Interviewer: A phenylalanine in a loop, near a strand leucine and among polar side chains, marks this site on UbiE, a ubiquinone/menaquinone biosynthesis C-methyltransferase from Clostridiaceae.

The target sequence is: MNNLSNKKIYKKWSKIYDKFFGSSIFNNQRKLEIDLLTLNPEDKVLFIGIGTGEDFKFLPKGVQVTGIDITEEMLEVARKKADTLNLENANILNMDAMNLSFQDKEFDYVILNLILSVVPDGNKCLKEAYRVLKPNGKVAIFDKFAGEEQKKSVVKALLNKLTTSLGTDINRKFSQIAKGINLKVVEERKSIFRGMYKIMILEKAN

The starting nanobody, numbered sequentially rather than by an antibody scheme, is: EVQLVESGGGVVQPGGSLRLSCVASRITVSSSYMAWYRQTPGNQRDWLATIQPSGSTNYADSVKGRFTVSRDNAKNTVYLQMNSLRPEDTALYYCRDQNYGYWGQGTLVTVSS

How do they meet?

Designer: The binder's Tyr33 rests against that pair, target Phe102 and Leu93. CDR2 follows the loop around target Ser101, while CDR3 reaches target Asn94 and Arg79. All structures and binding changes here are computed, not measured.

Interviewer: Would you keep or drop a variant taking the binder's serine 56 to threonine and asparagine 58 to alanine?

Designer: Keep it; predicted binding improves, making it the current lead. In CDR2, position 58 gives up its contacts with target Phe102, including a backbone hydrogen bond, and settles against target Gln103, which position 56 releases. Neither replacement can be credited alone.

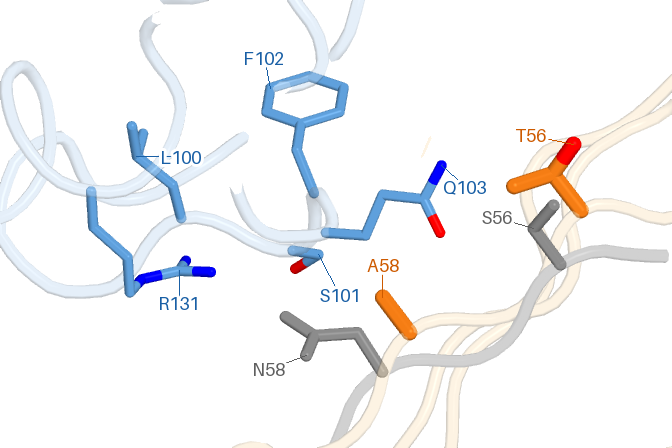
Serine 56 to threonine and asparagine 58 to alanine, old side chains gray and new orange, with target Phe102 and Gln103 in blue. The close-ups each come from a single predicted structure, whose polar contacts are dashed; the discussion ignores those that don't recur across predictions.

Interviewer: Does the variant with glutamine 52 to histidine and tyrosine 100 to lysine bind more tightly than the current lead?

Designer: No, less tightly in the prediction. Position 52 still only grazes target Glu106, and position 100 still lies against target Arg79, so the contacts leave the loss unexplained.

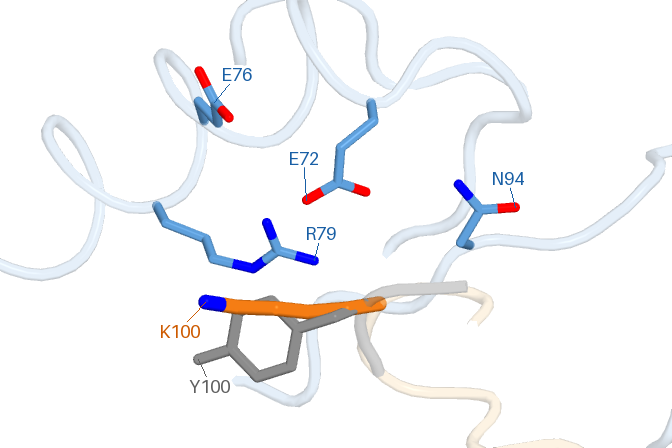
Tyrosine 100 to lysine, with target Glu72 and Arg79.

Interviewer: How does tyrosine 100 to arginine look?

Designer: Promising: modelled binding improves, and it carries forward. This CDR3 arginine stays against target Arg79 despite their like charges, and adds a salt bridge to target Glu72 that plausibly outweighs the repulsion.

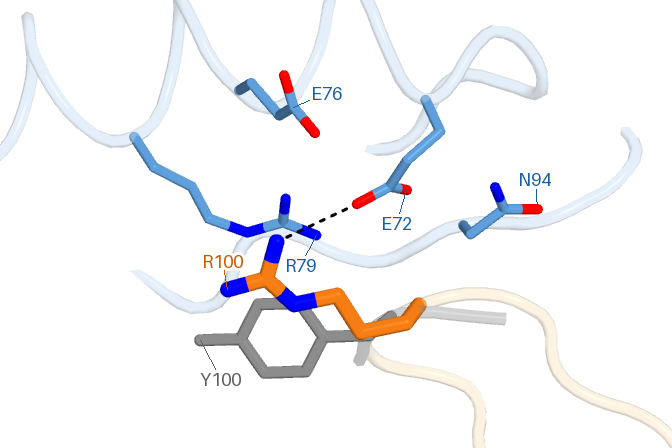
Tyrosine 100 to arginine, with target Glu72 and Arg79.

Interviewer: Do threonine 50 to glutamate, glutamine 98 to aspartate and arginine 100 to proline give tighter binding?

Designer: No; predicted binding is far weaker, with no reliable placement on the target. The old residues contact target Ser101, Asn94, Glu72 and Arg79. Proline may distort CDR3, and the acids may be costly to bury.

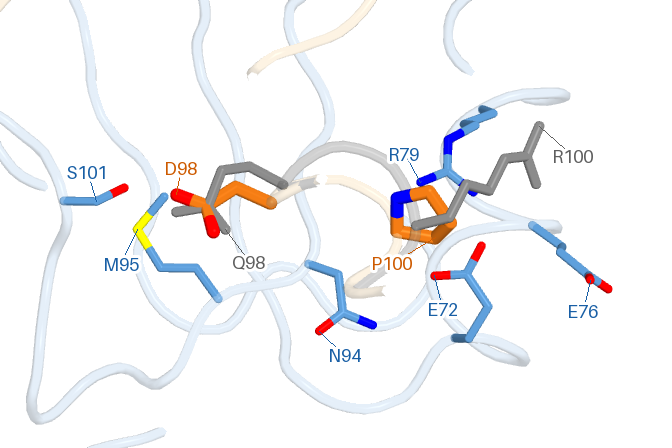
Glutamine 98 to aspartate and arginine 100 to proline, overlaid on the earlier pose, with target Arg79 and Asn94.

Interviewer: With tyrosine 33 to phenylalanine and arginine 96 to asparagine, is binding tightened or loosened?

Designer: Loosened, by the look of the prediction. In CDR1, phenylalanine keeps the packing but lacks the hydroxyl that bonds to target Asn91. In CDR3, the shorter asparagine loses arginine's hydrogen bonds to target Asn94. Either could matter.

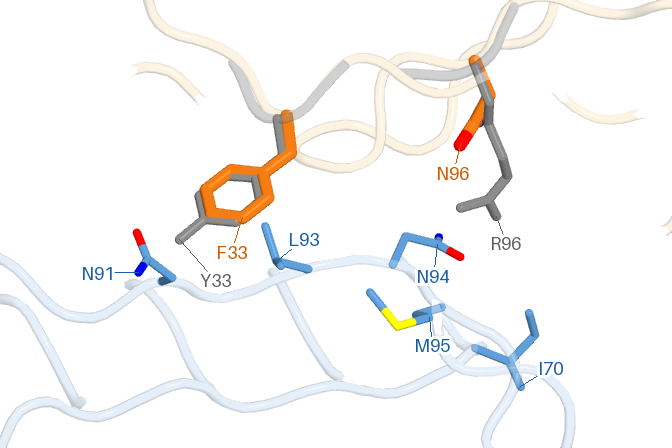
Tyrosine 33 to phenylalanine and arginine 96 to asparagine, with target Asn91, Leu93 and Asn94.

Interviewer: Would you keep or drop tyrosine 33 to tryptophan with threonine 50 to isoleucine?

Designer: Keep it as the current lead; computed binding improves. The larger ring reaches target Phe102, and isoleucine in CDR2 leans on target Ser101. Added packing seems to offset the hydrogen bonds lost to target Asn91 and Ser101.

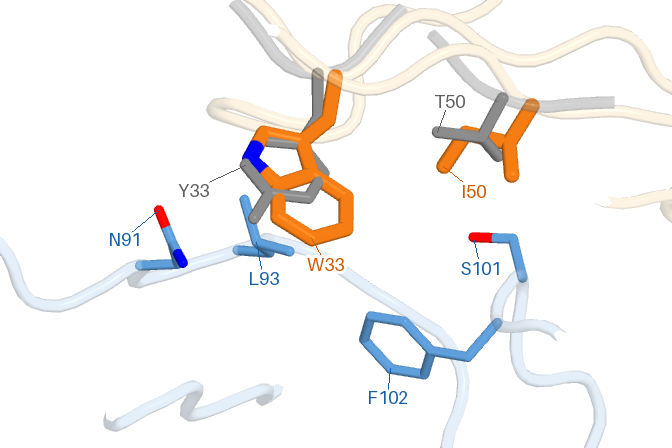
Tyrosine 33 to tryptophan and threonine 50 to isoleucine, with target Leu93, Ser101 and Phe102.

Interviewer: Does the variant with glutamine 52 to tyrosine and alanine 58 to serine bind more tightly?

Designer: No, far less tightly, as modelled. The old glutamine bonds to target Glu106 and the alanine touches target Gln103, but the variant has no dependable pose to show what goes amiss.

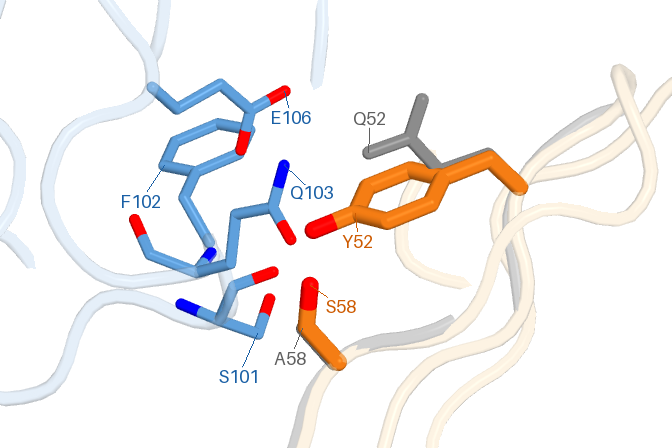
Glutamine 52 to tyrosine and alanine 58 to serine, overlaid on the earlier pose, with target Gln103 and Glu106.

Interviewer: How do tryptophan 33 to tyrosine, isoleucine 50 to threonine and glutamine 52 to tyrosine look?

Designer: Promising: predicted binding improves, giving a new lead. The reversions restore hydrogen bonds to target Asn91 and Ser101. The binder's Tyr52 lies against target Phe102 and Glu106, bonding to Glu106 and the Gln103 backbone. It alone separates this design from the lead before tryptophan, so it earns credit. The previous loss may therefore reflect serine at 58 or crowding by bulkier neighbours.

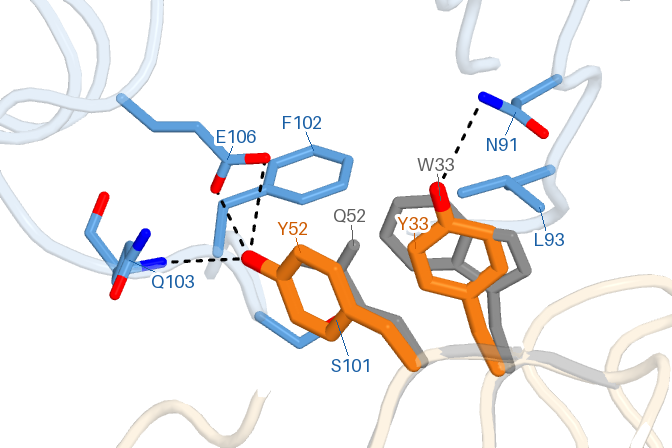
Tryptophan 33 to tyrosine and glutamine 52 to tyrosine, with target Asn91, Phe102 and Glu106.

Interviewer: Do tyrosine 52 to arginine, threonine 56 to serine and alanine 58 to serine give tighter binding than the current lead?

Designer: No; binding is expected to be much weaker. Arginine forms a salt bridge with target Glu106 but forfeits tyrosine's contacts with target Phe102 and Gln103. Charge may be a poor substitute for that fit, though the serines could contribute.

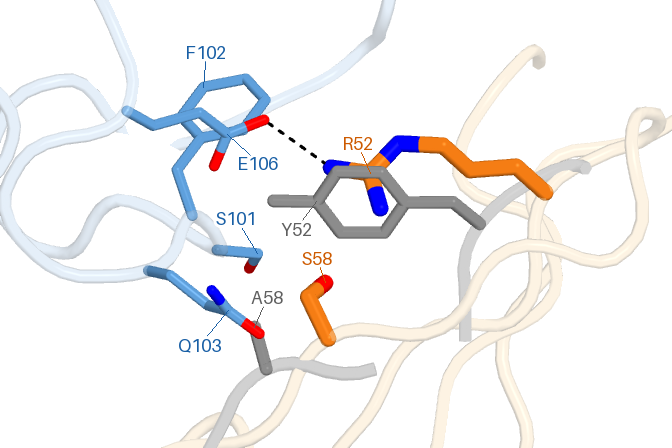
Tyrosine 52 to arginine and alanine 58 to serine, with target Phe102, Gln103 and Glu106.

Interviewer: With tyrosine 52 to phenylalanine, is binding tightened or loosened?

Designer: Greatly loosened in the prediction, and the pose becomes uncertain. Only the hydroxyl is removed, which suggests that its hydrogen bonds to target Gln103 and Glu106 are what make a ring suit this polar spot.

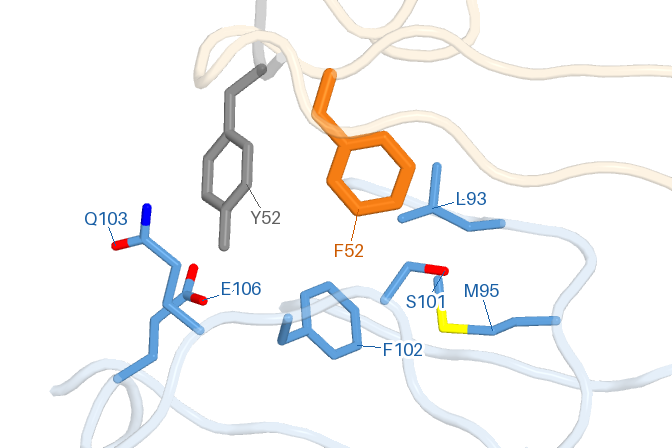
Tyrosine 52 to phenylalanine, with target Phe102, Gln103 and Glu106.

Interviewer: Would you keep or drop tyrosine 33 to leucine with arginine 96 to glutamine?

Designer: Drop it; modelled binding suffers badly, and no convincing complex emerges. Both old residues grip the target strand, at Asn91, Leu93 and Asn94, and shorter side chains probably cannot reproduce that hold.

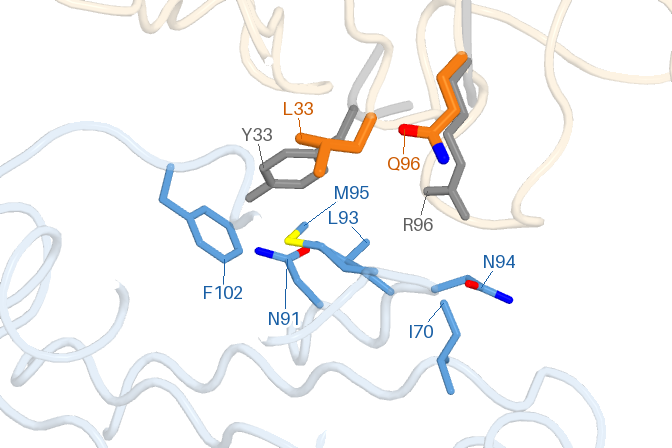
Tyrosine 33 to leucine and arginine 96 to glutamine, with target Asn91, Leu93 and Asn94.

Interviewer: Does the threonine 57 to proline variant bind more tightly?

Designer: No, about as tightly by prediction, so the current lead stays. Either residue at this CDR2 position merely brushes target Gln103, apparently leaving little to gain or lose.

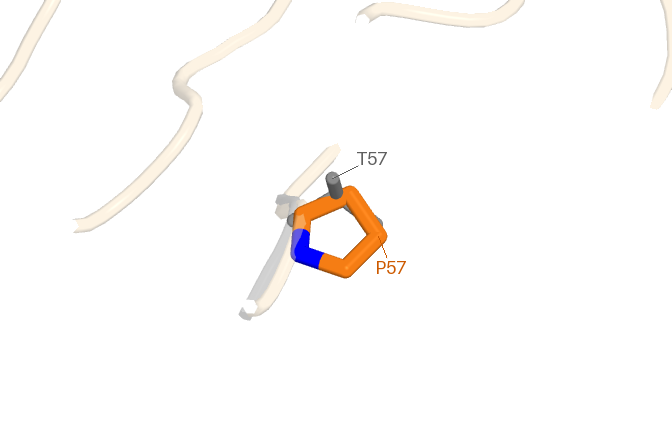
Threonine 57 to proline, with no target residue near enough to draw.

Interviewer: How do serine 32 to arginine and glutamine 98 to leucine look?

Designer: Promising: computed binding improves, and both carry forward. Leucine preserves the backbone-to-backbone hydrogen bond with target Asn94. Glutamine's bond to target Ser101 disappears, while the binder's framework Tyr37 gains one there. Position 32 in CDR1 makes no lasting contact either way, so the source of the gain is unclear.

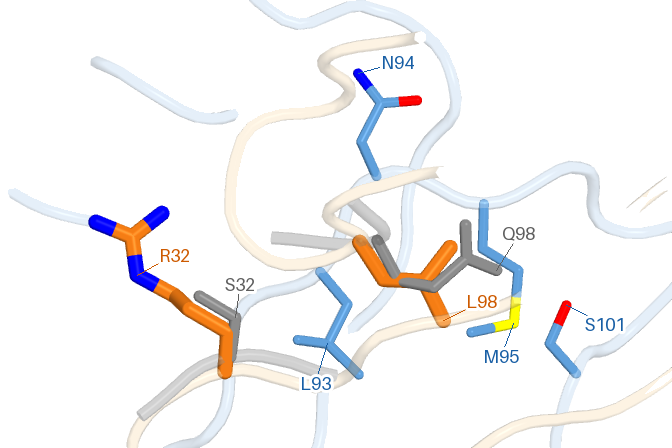
Serine 32 to arginine and glutamine 98 to leucine, with target Asn94 and Ser101.

Interviewer: Does the variant with tyrosine 33 to aspartate and leucine 98 to valine hold the target more tightly?

Designer: No; predicted binding is far weaker, without a trustworthy pose. Aspartate would put a charge where the ring covers target Leu93, and beta-branched valine might disturb the backbone pairing with target Asn94.

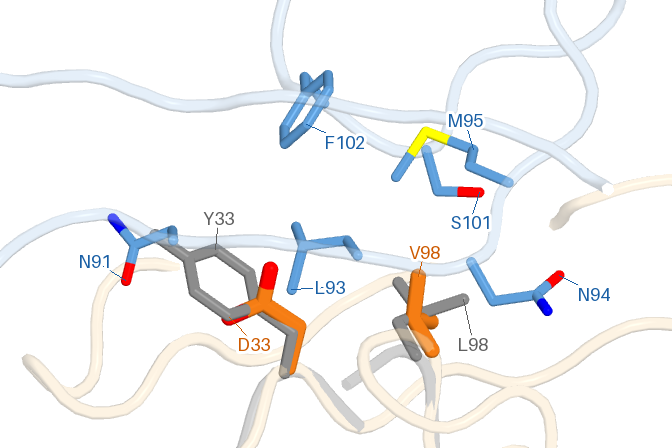
Tyrosine 33 to aspartate and leucine 98 to valine, overlaid on the earlier pose, with target Leu93 and Asn94.

Interviewer: With tyrosine 33 to phenylalanine and arginine 100 to lysine, is binding tightened or loosened?

Designer: Loosened, going by the model. The hydrogen bond to target Asn91 goes again, while lysine keeps arginine's contact with target Arg79. Elsewhere, the binder's Lys64 loses its salt bridge to target Asp104, so the missing hydroxyl may be only part of the cause.

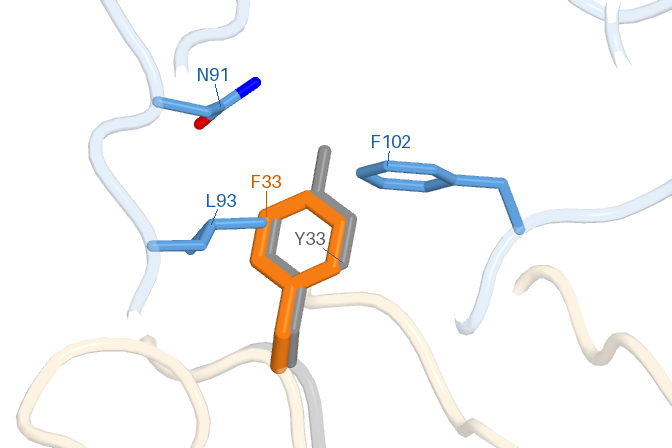
Tyrosine 33 to phenylalanine, with target Asn91, Leu93 and Phe102.

Interviewer: Which design comes out best overall?

Designer: The lead that gains Arg32 and Leu98, also carrying Tyr52, Thr56, Ala58 and Arg100. Its predicted binding is far better than the starting design's, with a confidently modelled interface.

Its sequence is: EVQLVESGGGVVQPGGSLRLSCVASRITVSSRYMAWYRQTPGNQRDWLATIYPSGTTAYADSVKGRFTVSRDNAKNTVYLQMNSLRPEDTALYYCRDLNRGYWGQGTLVTVSS

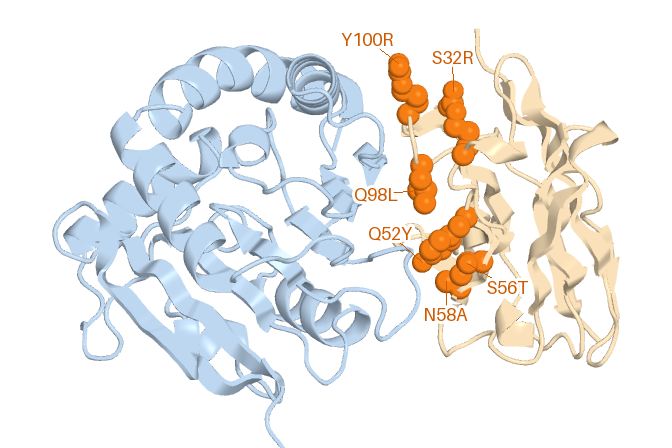
The final complex, target pale blue and binder pale orange, with side chains that differ from the start as orange spheres.

Interviewer: What does this target want from a binder?

Designer: The predictions favor rings that both pack and hydrogen bond. The clearest is the binder's Tyr52, against target Phe102, Gln103 and Glu106. Its Tyr33 does similar work at target Asn91 and Leu93, although tryptophan there also serves alongside isoleucine at 50.

In CDR3, they favor the long hydrogen-bond donor Arg96 and the Leu98 backbone at target Asn94, plus Arg100 beside target Arg79, though its salt bridge to target Glu72 does not persist. Along the target loop, the binder's Tyr37 and Thr50 supply hydrogen bonds, small Ala58 packs, and Lys64 supplies a complementary charge.

They disfavor removing the hydroxyl at binder position 52. Histidine or arginine there, phenylalanine, leucine or aspartate at 33, serine at 58, shorter residues at 96, aspartate or valine at 98, and lysine or proline at 100 also look best avoided, though each appears only in combination with other replacements.